# Shaping a minibinder against a BrnT family toxin

The target, a bacterial BrnT family toxin: MKIAGFDWDAGNWPKCAKHGVSKNEIEHALLHDPLIAPDPAHSGHEDRYIVIGRNRQGRPMFIGVTFRVVDGQRLIRPITARYMHAKEVKRYETQRSQTENR

The starting binder, 77 residues long: DESSLSPEEKEAIKFGFPVLKYNKDGTYTIFYYEKGKIVSVVIESIEDLSSLPKNVRILMKIKIEFHELYREKYLNQ

The site centred on hydrophobic strand residues of the target, including Leu35, Ile36, Tyr49, Phe67 and Ile76, bordered by its N-terminal loop and the charged Asp33 and Arg74. The binder laid its second helix across this surface, while its first helix and the following loop met one flank.

Every structure here, and every gain, loss or lack of change in binding, was a computational estimate rather than a measurement.

## The flanks of the site

Candidate 1 combined Ala12→Gly and Glu65→Ser. In the binder's first helix, Ala12 had rested on target Leu35; in its second, Glu65 had touched target Ile3 and formed a salt bridge with Arg74. Given these swaps, the model expected essentially unaltered binding, and the start remained the running best. Gly12 grazed target Tyr92, while Ser65 kept the Ile3 contact and hydrogen-bonded to the target's Met1 backbone, perhaps offsetting the lost bridge.

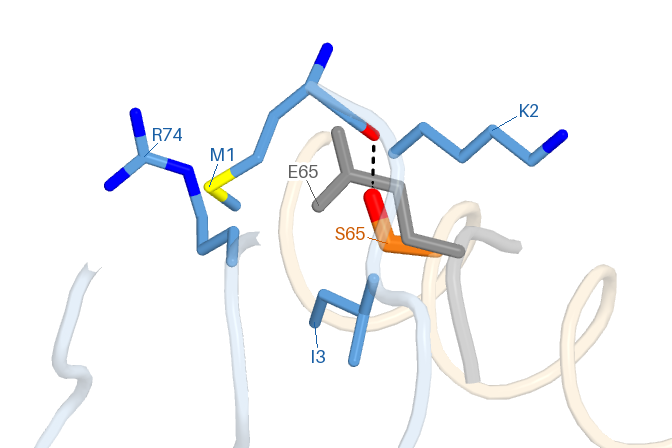
Glu65→Ser near target Met1, Ile3 and Arg74, with the old side chain gray, the new one orange and target residues blue. Here and below, any dashes link polar atoms that lie close in one sampled model; the description keeps to bonds found in a majority of the models.

Candidate 2 made the swap Phe17→Tyr in the binder's loop, where phenylalanine had nestled against target Leu35, Ile36, Ala37 and Ile52. The predicted binding verdict: worsened, so the swap was dropped. No reliable pose emerged, but the added hydroxyl was probably costly to bury in this nonpolar patch.

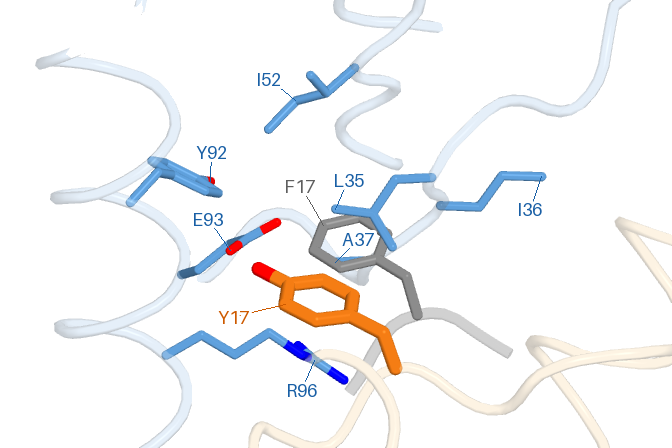
Phe17→Tyr beside target Leu35, Ile36, Ala37 and Ile52.

Candidate 3 paired Phe17→Lys, at that same patch, with Leu69→Ile in the second helix, where leucine had touched target Ile3, Ala4, Gly5 and Leu31. With these swaps, the complex was predicted to form far less readily, and neither was kept. The binder could not be placed with confidence. Burying a charge was a likely penalty, and isoleucine's branching near the backbone may have added another.

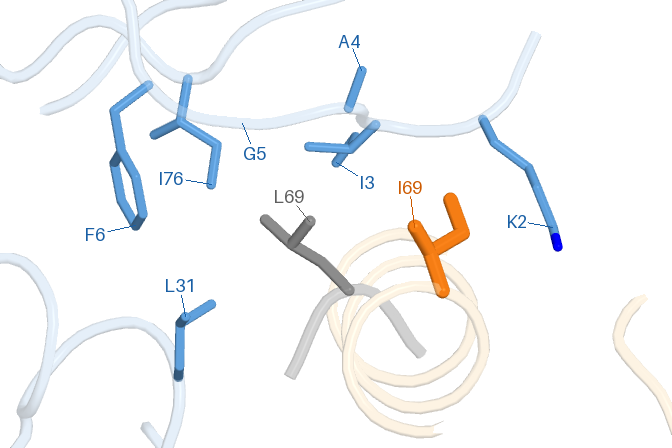
Leu69→Ile, overlaid on the earlier pose, near target Ile3, Gly5 and Leu31.

Candidate 4 changed that leucine alone, with Leu69→Met. Introducing it brought a decline in predicted binding, and leucine stayed. The new contacts were uncertain, but since methionine is also hydrophobic, the surface by the target's N-terminal loop seemed sensitive to shape or flexibility.

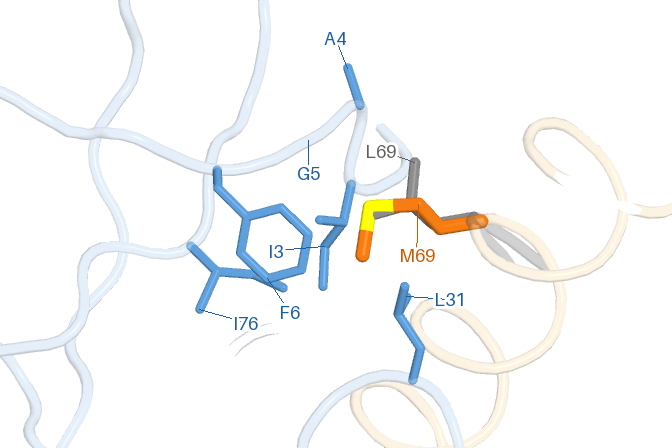
Leu69→Met near target Ile3, Ala4, Gly5 and Leu31.

Candidate 5 joined Leu69→Phe to Lys63→Phe. The binder's Lys63, also in the second helix, had formed a salt bridge with target Asp33, hydrogen-bonded to the Pro34 backbone and leaned on Ile36. As for this pair, modelled binding suffered greatly, and both were discarded. No dependable pose was found. Phenylalanine could supply neither of lysine's polar bonds, and a ring may have crowded position 69.

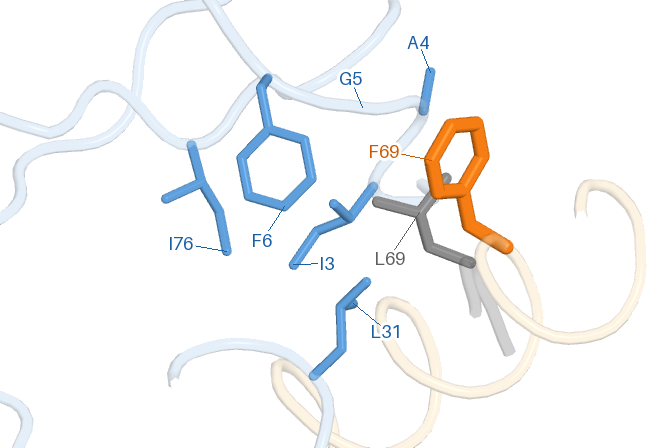
Leu69→Phe near target Ile3, Phe6 and Leu31.

## The first helix, the loop and the central strands

Candidate 6 carried Glu11→Asn and Phe15→Met in the first helix. Both old residues had faced target Glu93: the glutamate brought a like charge close, and the phenylalanine lay against it. Given these swaps, the model expected improved binding, and this became the running best. Asn11 now met target Tyr92, Met15 met Arg91 and Tyr92, and the binder's Phe17 also reached target Ile50. Relief of charge repulsion was a plausible reason, although neither swap was tested alone.

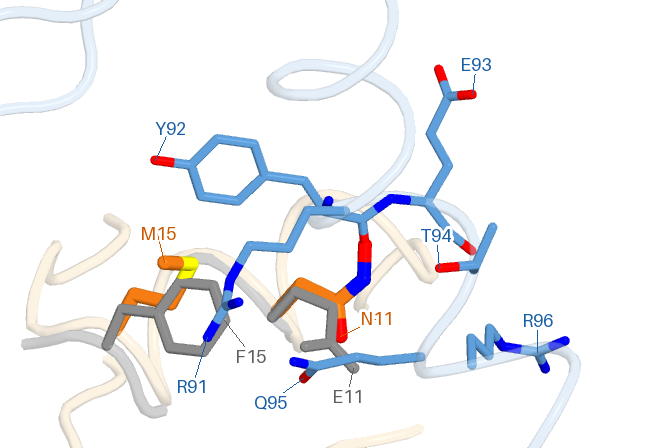
Glu11→Asn and Phe15→Met near target Arg91, Tyr92 and Glu93, with the old binder overlaid on the new pose.

Candidate 7 combined Lys10→Ile and Leu59→Phe. Lys10, in the first helix, had made no lasting contact, whereas Leu59, in the second, had sat against target Ile36, Ala37, Pro38 and Tyr49. The computed binding verdict: much worsened, and the pair was set aside. Without a trustworthy pose the cause stayed open, though the ring may have been too bulky for leucine's niche.

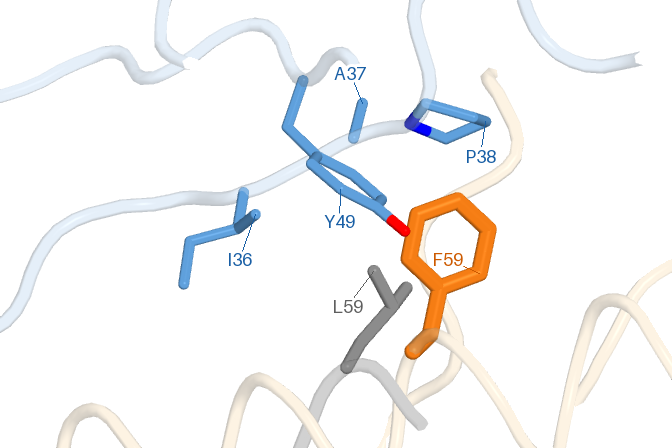
Leu59→Phe among target Ile36, Ala37, Pro38 and Tyr49.

Candidate 8 made Lys14→His and Gly16→Ile where the first helix ran into the loop. Lys14 had lacked a regular partner, and Gly16 had only brushed target Ile36, Ala37 and Pro38. So altered, the binder was expected to form its complex far less readily, and the swaps were dropped. Its placement was unresolved. The loop may have needed glycine's small size or backbone freedom to seat the neighbouring Phe17.

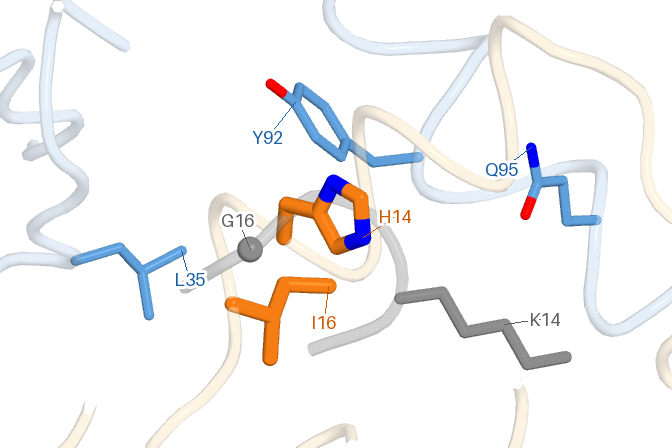
Lys14→His and Gly16→Ile, overlaid on the earlier pose, near target Leu35, Tyr92 and Gln95.

## The hydrophobic middle and its surroundings

Candidate 9 placed Ile62→Arg and Tyr74→Met in the second helix. Ile62 had contacted target Ile36, Tyr49 and Phe67, and Tyr74 had rested on target Leu31. Introducing both gave a steep decline in predicted binding, and neither was retained. No credible pose resulted, plausibly because a long, charged arginine was forced among hydrophobic residues.

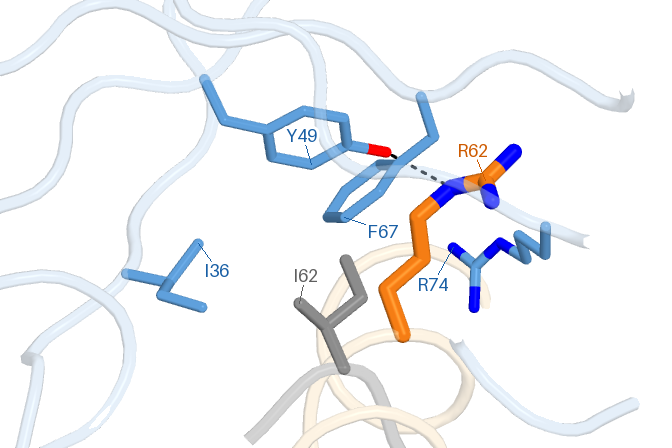
Ile62→Arg near target Ile36, Tyr49, Phe67 and Arg74.

Candidate 10 repeated Leu59→Phe, beside target Pro38 and Tyr49, and added Phe66→Glu. The binder's Phe66 had covered target Ile3, Leu30, Ile36, Phe67 and Ile76. Here modelled binding suffered severely, and the running best stood. The pose was uncertain. A buried carboxylate was probably unfavorable, but its effect could not be separated from that of Phe59.

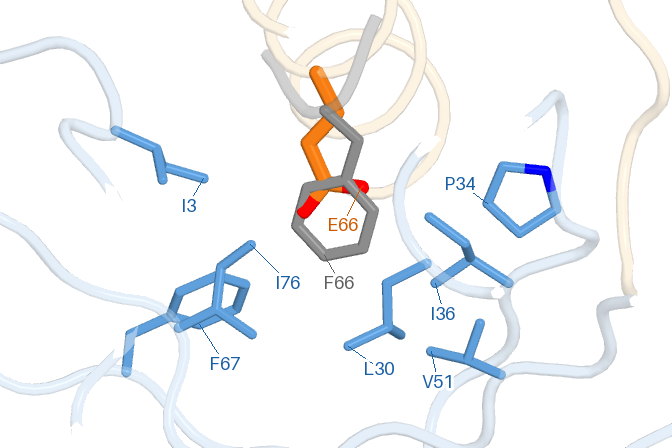
Phe66→Glu, overlaid on the earlier pose, among target Ile3, Leu30, Ile36, Phe67 and Ile76.

Candidate 11 made Lys61→Glu at a second-helix position with no persistent target contact. Given this swap, the model expected about the same binding, so lysine stayed. Glutamate found no partner either, which probably explained why reversing the charge mattered so little.

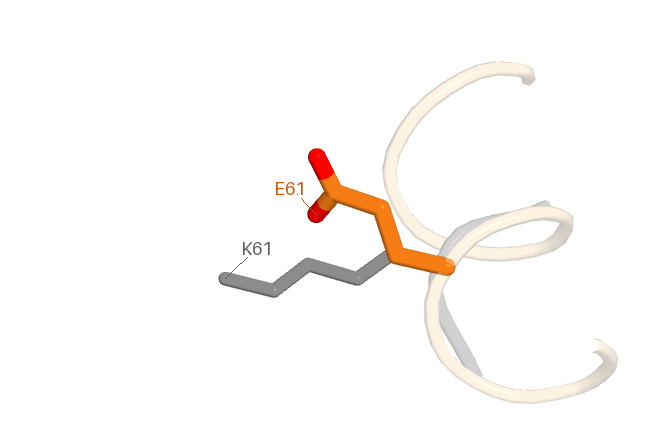
Lys61→Glu, with no target residue near enough to draw.

Candidate 12 combined Met15→Lys with Phe17→Tyr. The methionine had touched target Arg91 and Tyr92, and the phenylalanine the target patch around Leu35, Ile50 and Ile52. The predicted binding verdict: greatly worsened, and both were rejected. New contacts could not be assigned. Tyrosine had already been unfavorable alone, and lysine may have added repulsion from target Arg91.

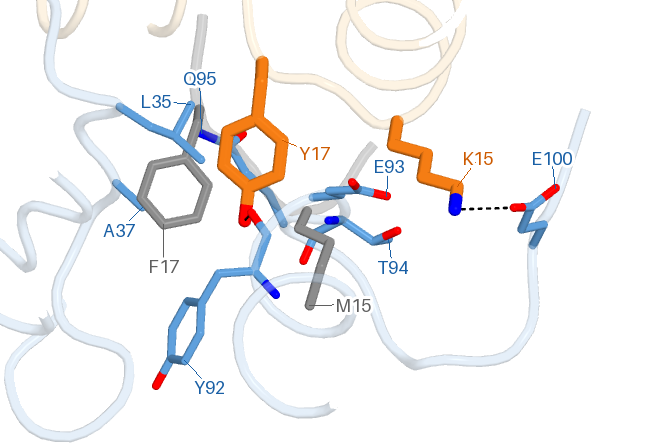
Met15→Lys and Phe17→Tyr near target Leu35, Ala37, Tyr92 and Glu93.

Candidate 13 carried Phe17→Leu and Leu59→Gln, replacing residues that had both pressed on target Ile36 and Ala37. After these swaps, the complex was predicted to form much less readily, and neither went forward. No convincing pose was obtained. A smaller side chain at 17 and a polar one at 59 may have left the strand poorly covered.

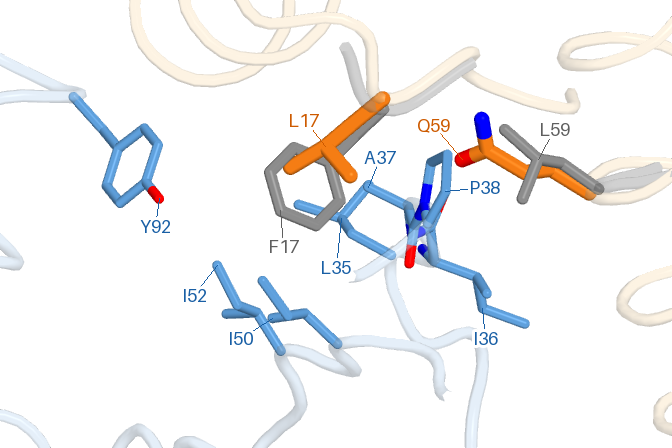
Phe17→Leu and Leu59→Gln, overlaid on the earlier pose, near target Leu35, Ile36, Ala37 and Pro38.

## The second helix and the polar rim

Candidate 14 paired Pro7→Glu with Lys63→Phe. Pro7, in the first helix, had no stable target contact, while Lys63 had held target Asp33 and the Pro34 backbone. Introducing the pair produced a large decline in computed binding, and it was discarded. The pose was again doubtful, with the loss of lysine's polar bonds the likelier cause.

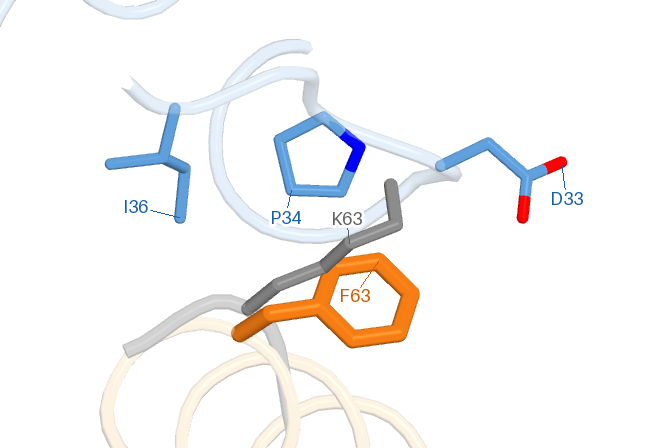
Lys63→Phe beside target Asp33, Pro34 and Ile36.

Candidate 15 changed the same lysine alone, with Lys63→Arg. With this swap, predicted binding improved, giving a new running best. Arg63 kept the salt bridge to target Asp33 and the hydrogen bond to the Pro34 backbone, and added packing against Pro34 and Ile36. Its broad guanidinium group apparently preserved the polar bonds while covering more surface.

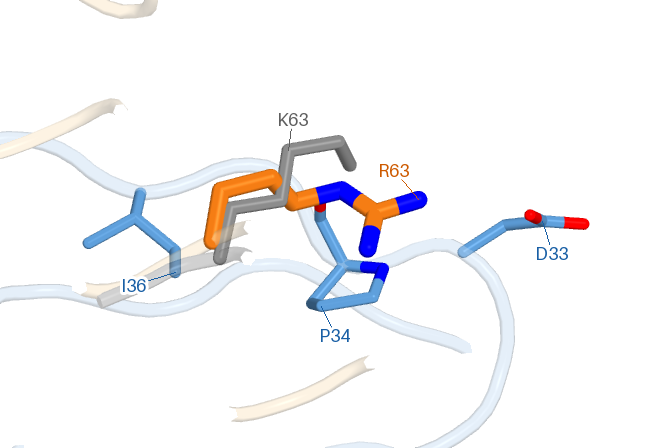
Lys63→Arg beside target Asp33, Pro34 and Ile36.

Candidate 16 replaced that arginine through Arg63→Phe and added Tyr70→Phe, where tyrosine had lain against target Leu31 and His32. Given both, the model expected sharply diminished binding, and neither was adopted. No firm pose emerged. Every candidate bearing Phe63 had fared badly, suggesting a need for the polar bonds, although that swap never appeared alone.

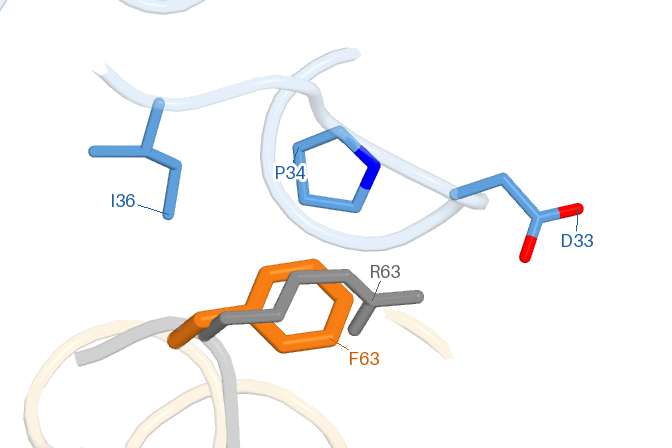
Arg63→Phe, overlaid on the earlier pose, beside target Asp33, Pro34 and Ile36.

Candidate 17 combined Glu65→Gln and Phe66→Leu. The glutamate had touched target Ile3 and paired with Arg74, and the phenylalanine had spanned the hydrophobic middle. The predicted binding verdict: improved, making this the running best. Gln65 still touched target Ile3 and hydrogen-bonded to both Arg74 and the Met1 backbone, while Leu66 retained only target Ile3 and Ile76. Elsewhere, binder Glu8 gained a salt bridge with target Arg54, and binder Arg63 left target Ile36. An amide can both donate and accept hydrogen bonds, and leucine may have let the helix settle differently, but neither swap could be credited alone.

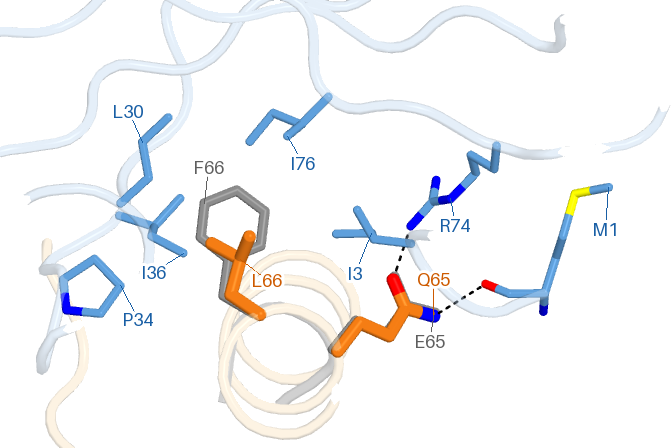
Glu65→Gln and Phe66→Leu near target Met1, Ile3, Arg74 and Ile76.

Candidate 18 revisited Lys61→Glu, the lysine still lacking a consistent partner. With this swap, the complex was expected to form about as readily, and the running best was unchanged. Glu61 likewise made no lasting contact, presumably lying outside the interface.

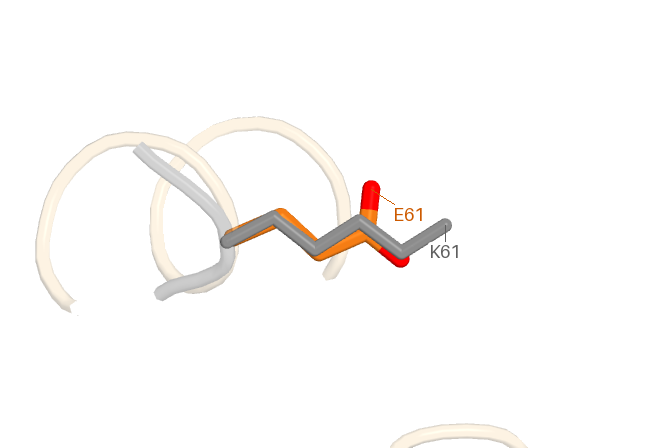
Lys61→Glu, with no target residue within drawing distance.

## The whole interface

The overall best was candidate 17, carrying Glu11→Asn, Phe15→Met, Lys63→Arg, Glu65→Gln and Phe66→Leu. Its predicted binding was far better than the start's, and its interface was modelled with confidence.

Its sequence: DESSLSPEEKNAIKMGFPVLKYNKDGTYTIFYYEKGKIVSVVIESIEDLSSLPKNVRILMKIRIQLHELYREKYLNQ

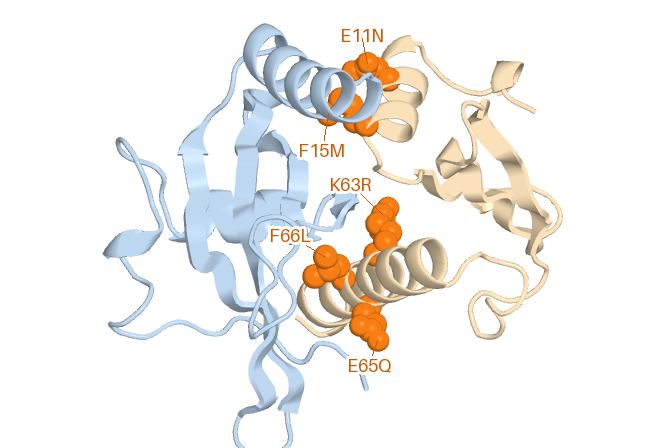
The final complex, with the target pale blue, the binder pale orange and side chains that differ from the start as orange spheres.

The predictions favored a closely fitted hydrophobic face on the binder: Phe17, Ile58, Leu59 and Ile62 over the target's strands, Leu66 against target Ile3 and Ile76, and Leu69 against target Gly5, Phe6 and Leu31. The binder's Tyr70 and Tyr74 extended this face to target His32.

Around it, they favored matched polar groups, with Arg63 engaging target Asp33 and Pro34, and Gln65 linking target Met1 and Arg74. The binder's Glu8, Glu72 and Lys73 formed salt bridges with target Arg54, Lys2 and Glu27, respectively. Uncharged Asn11 and Met15 were favored as a pair, though neither remained among the final contacts, and position 61 accepted either charge.

The predictions argued most directly against tyrosine at binder position 17 and methionine at 69. Paired swaps also suggested avoiding charged or polar side chains on the hydrophobic face, rings at 59, 63 or 69, and bulk in place of Gly16.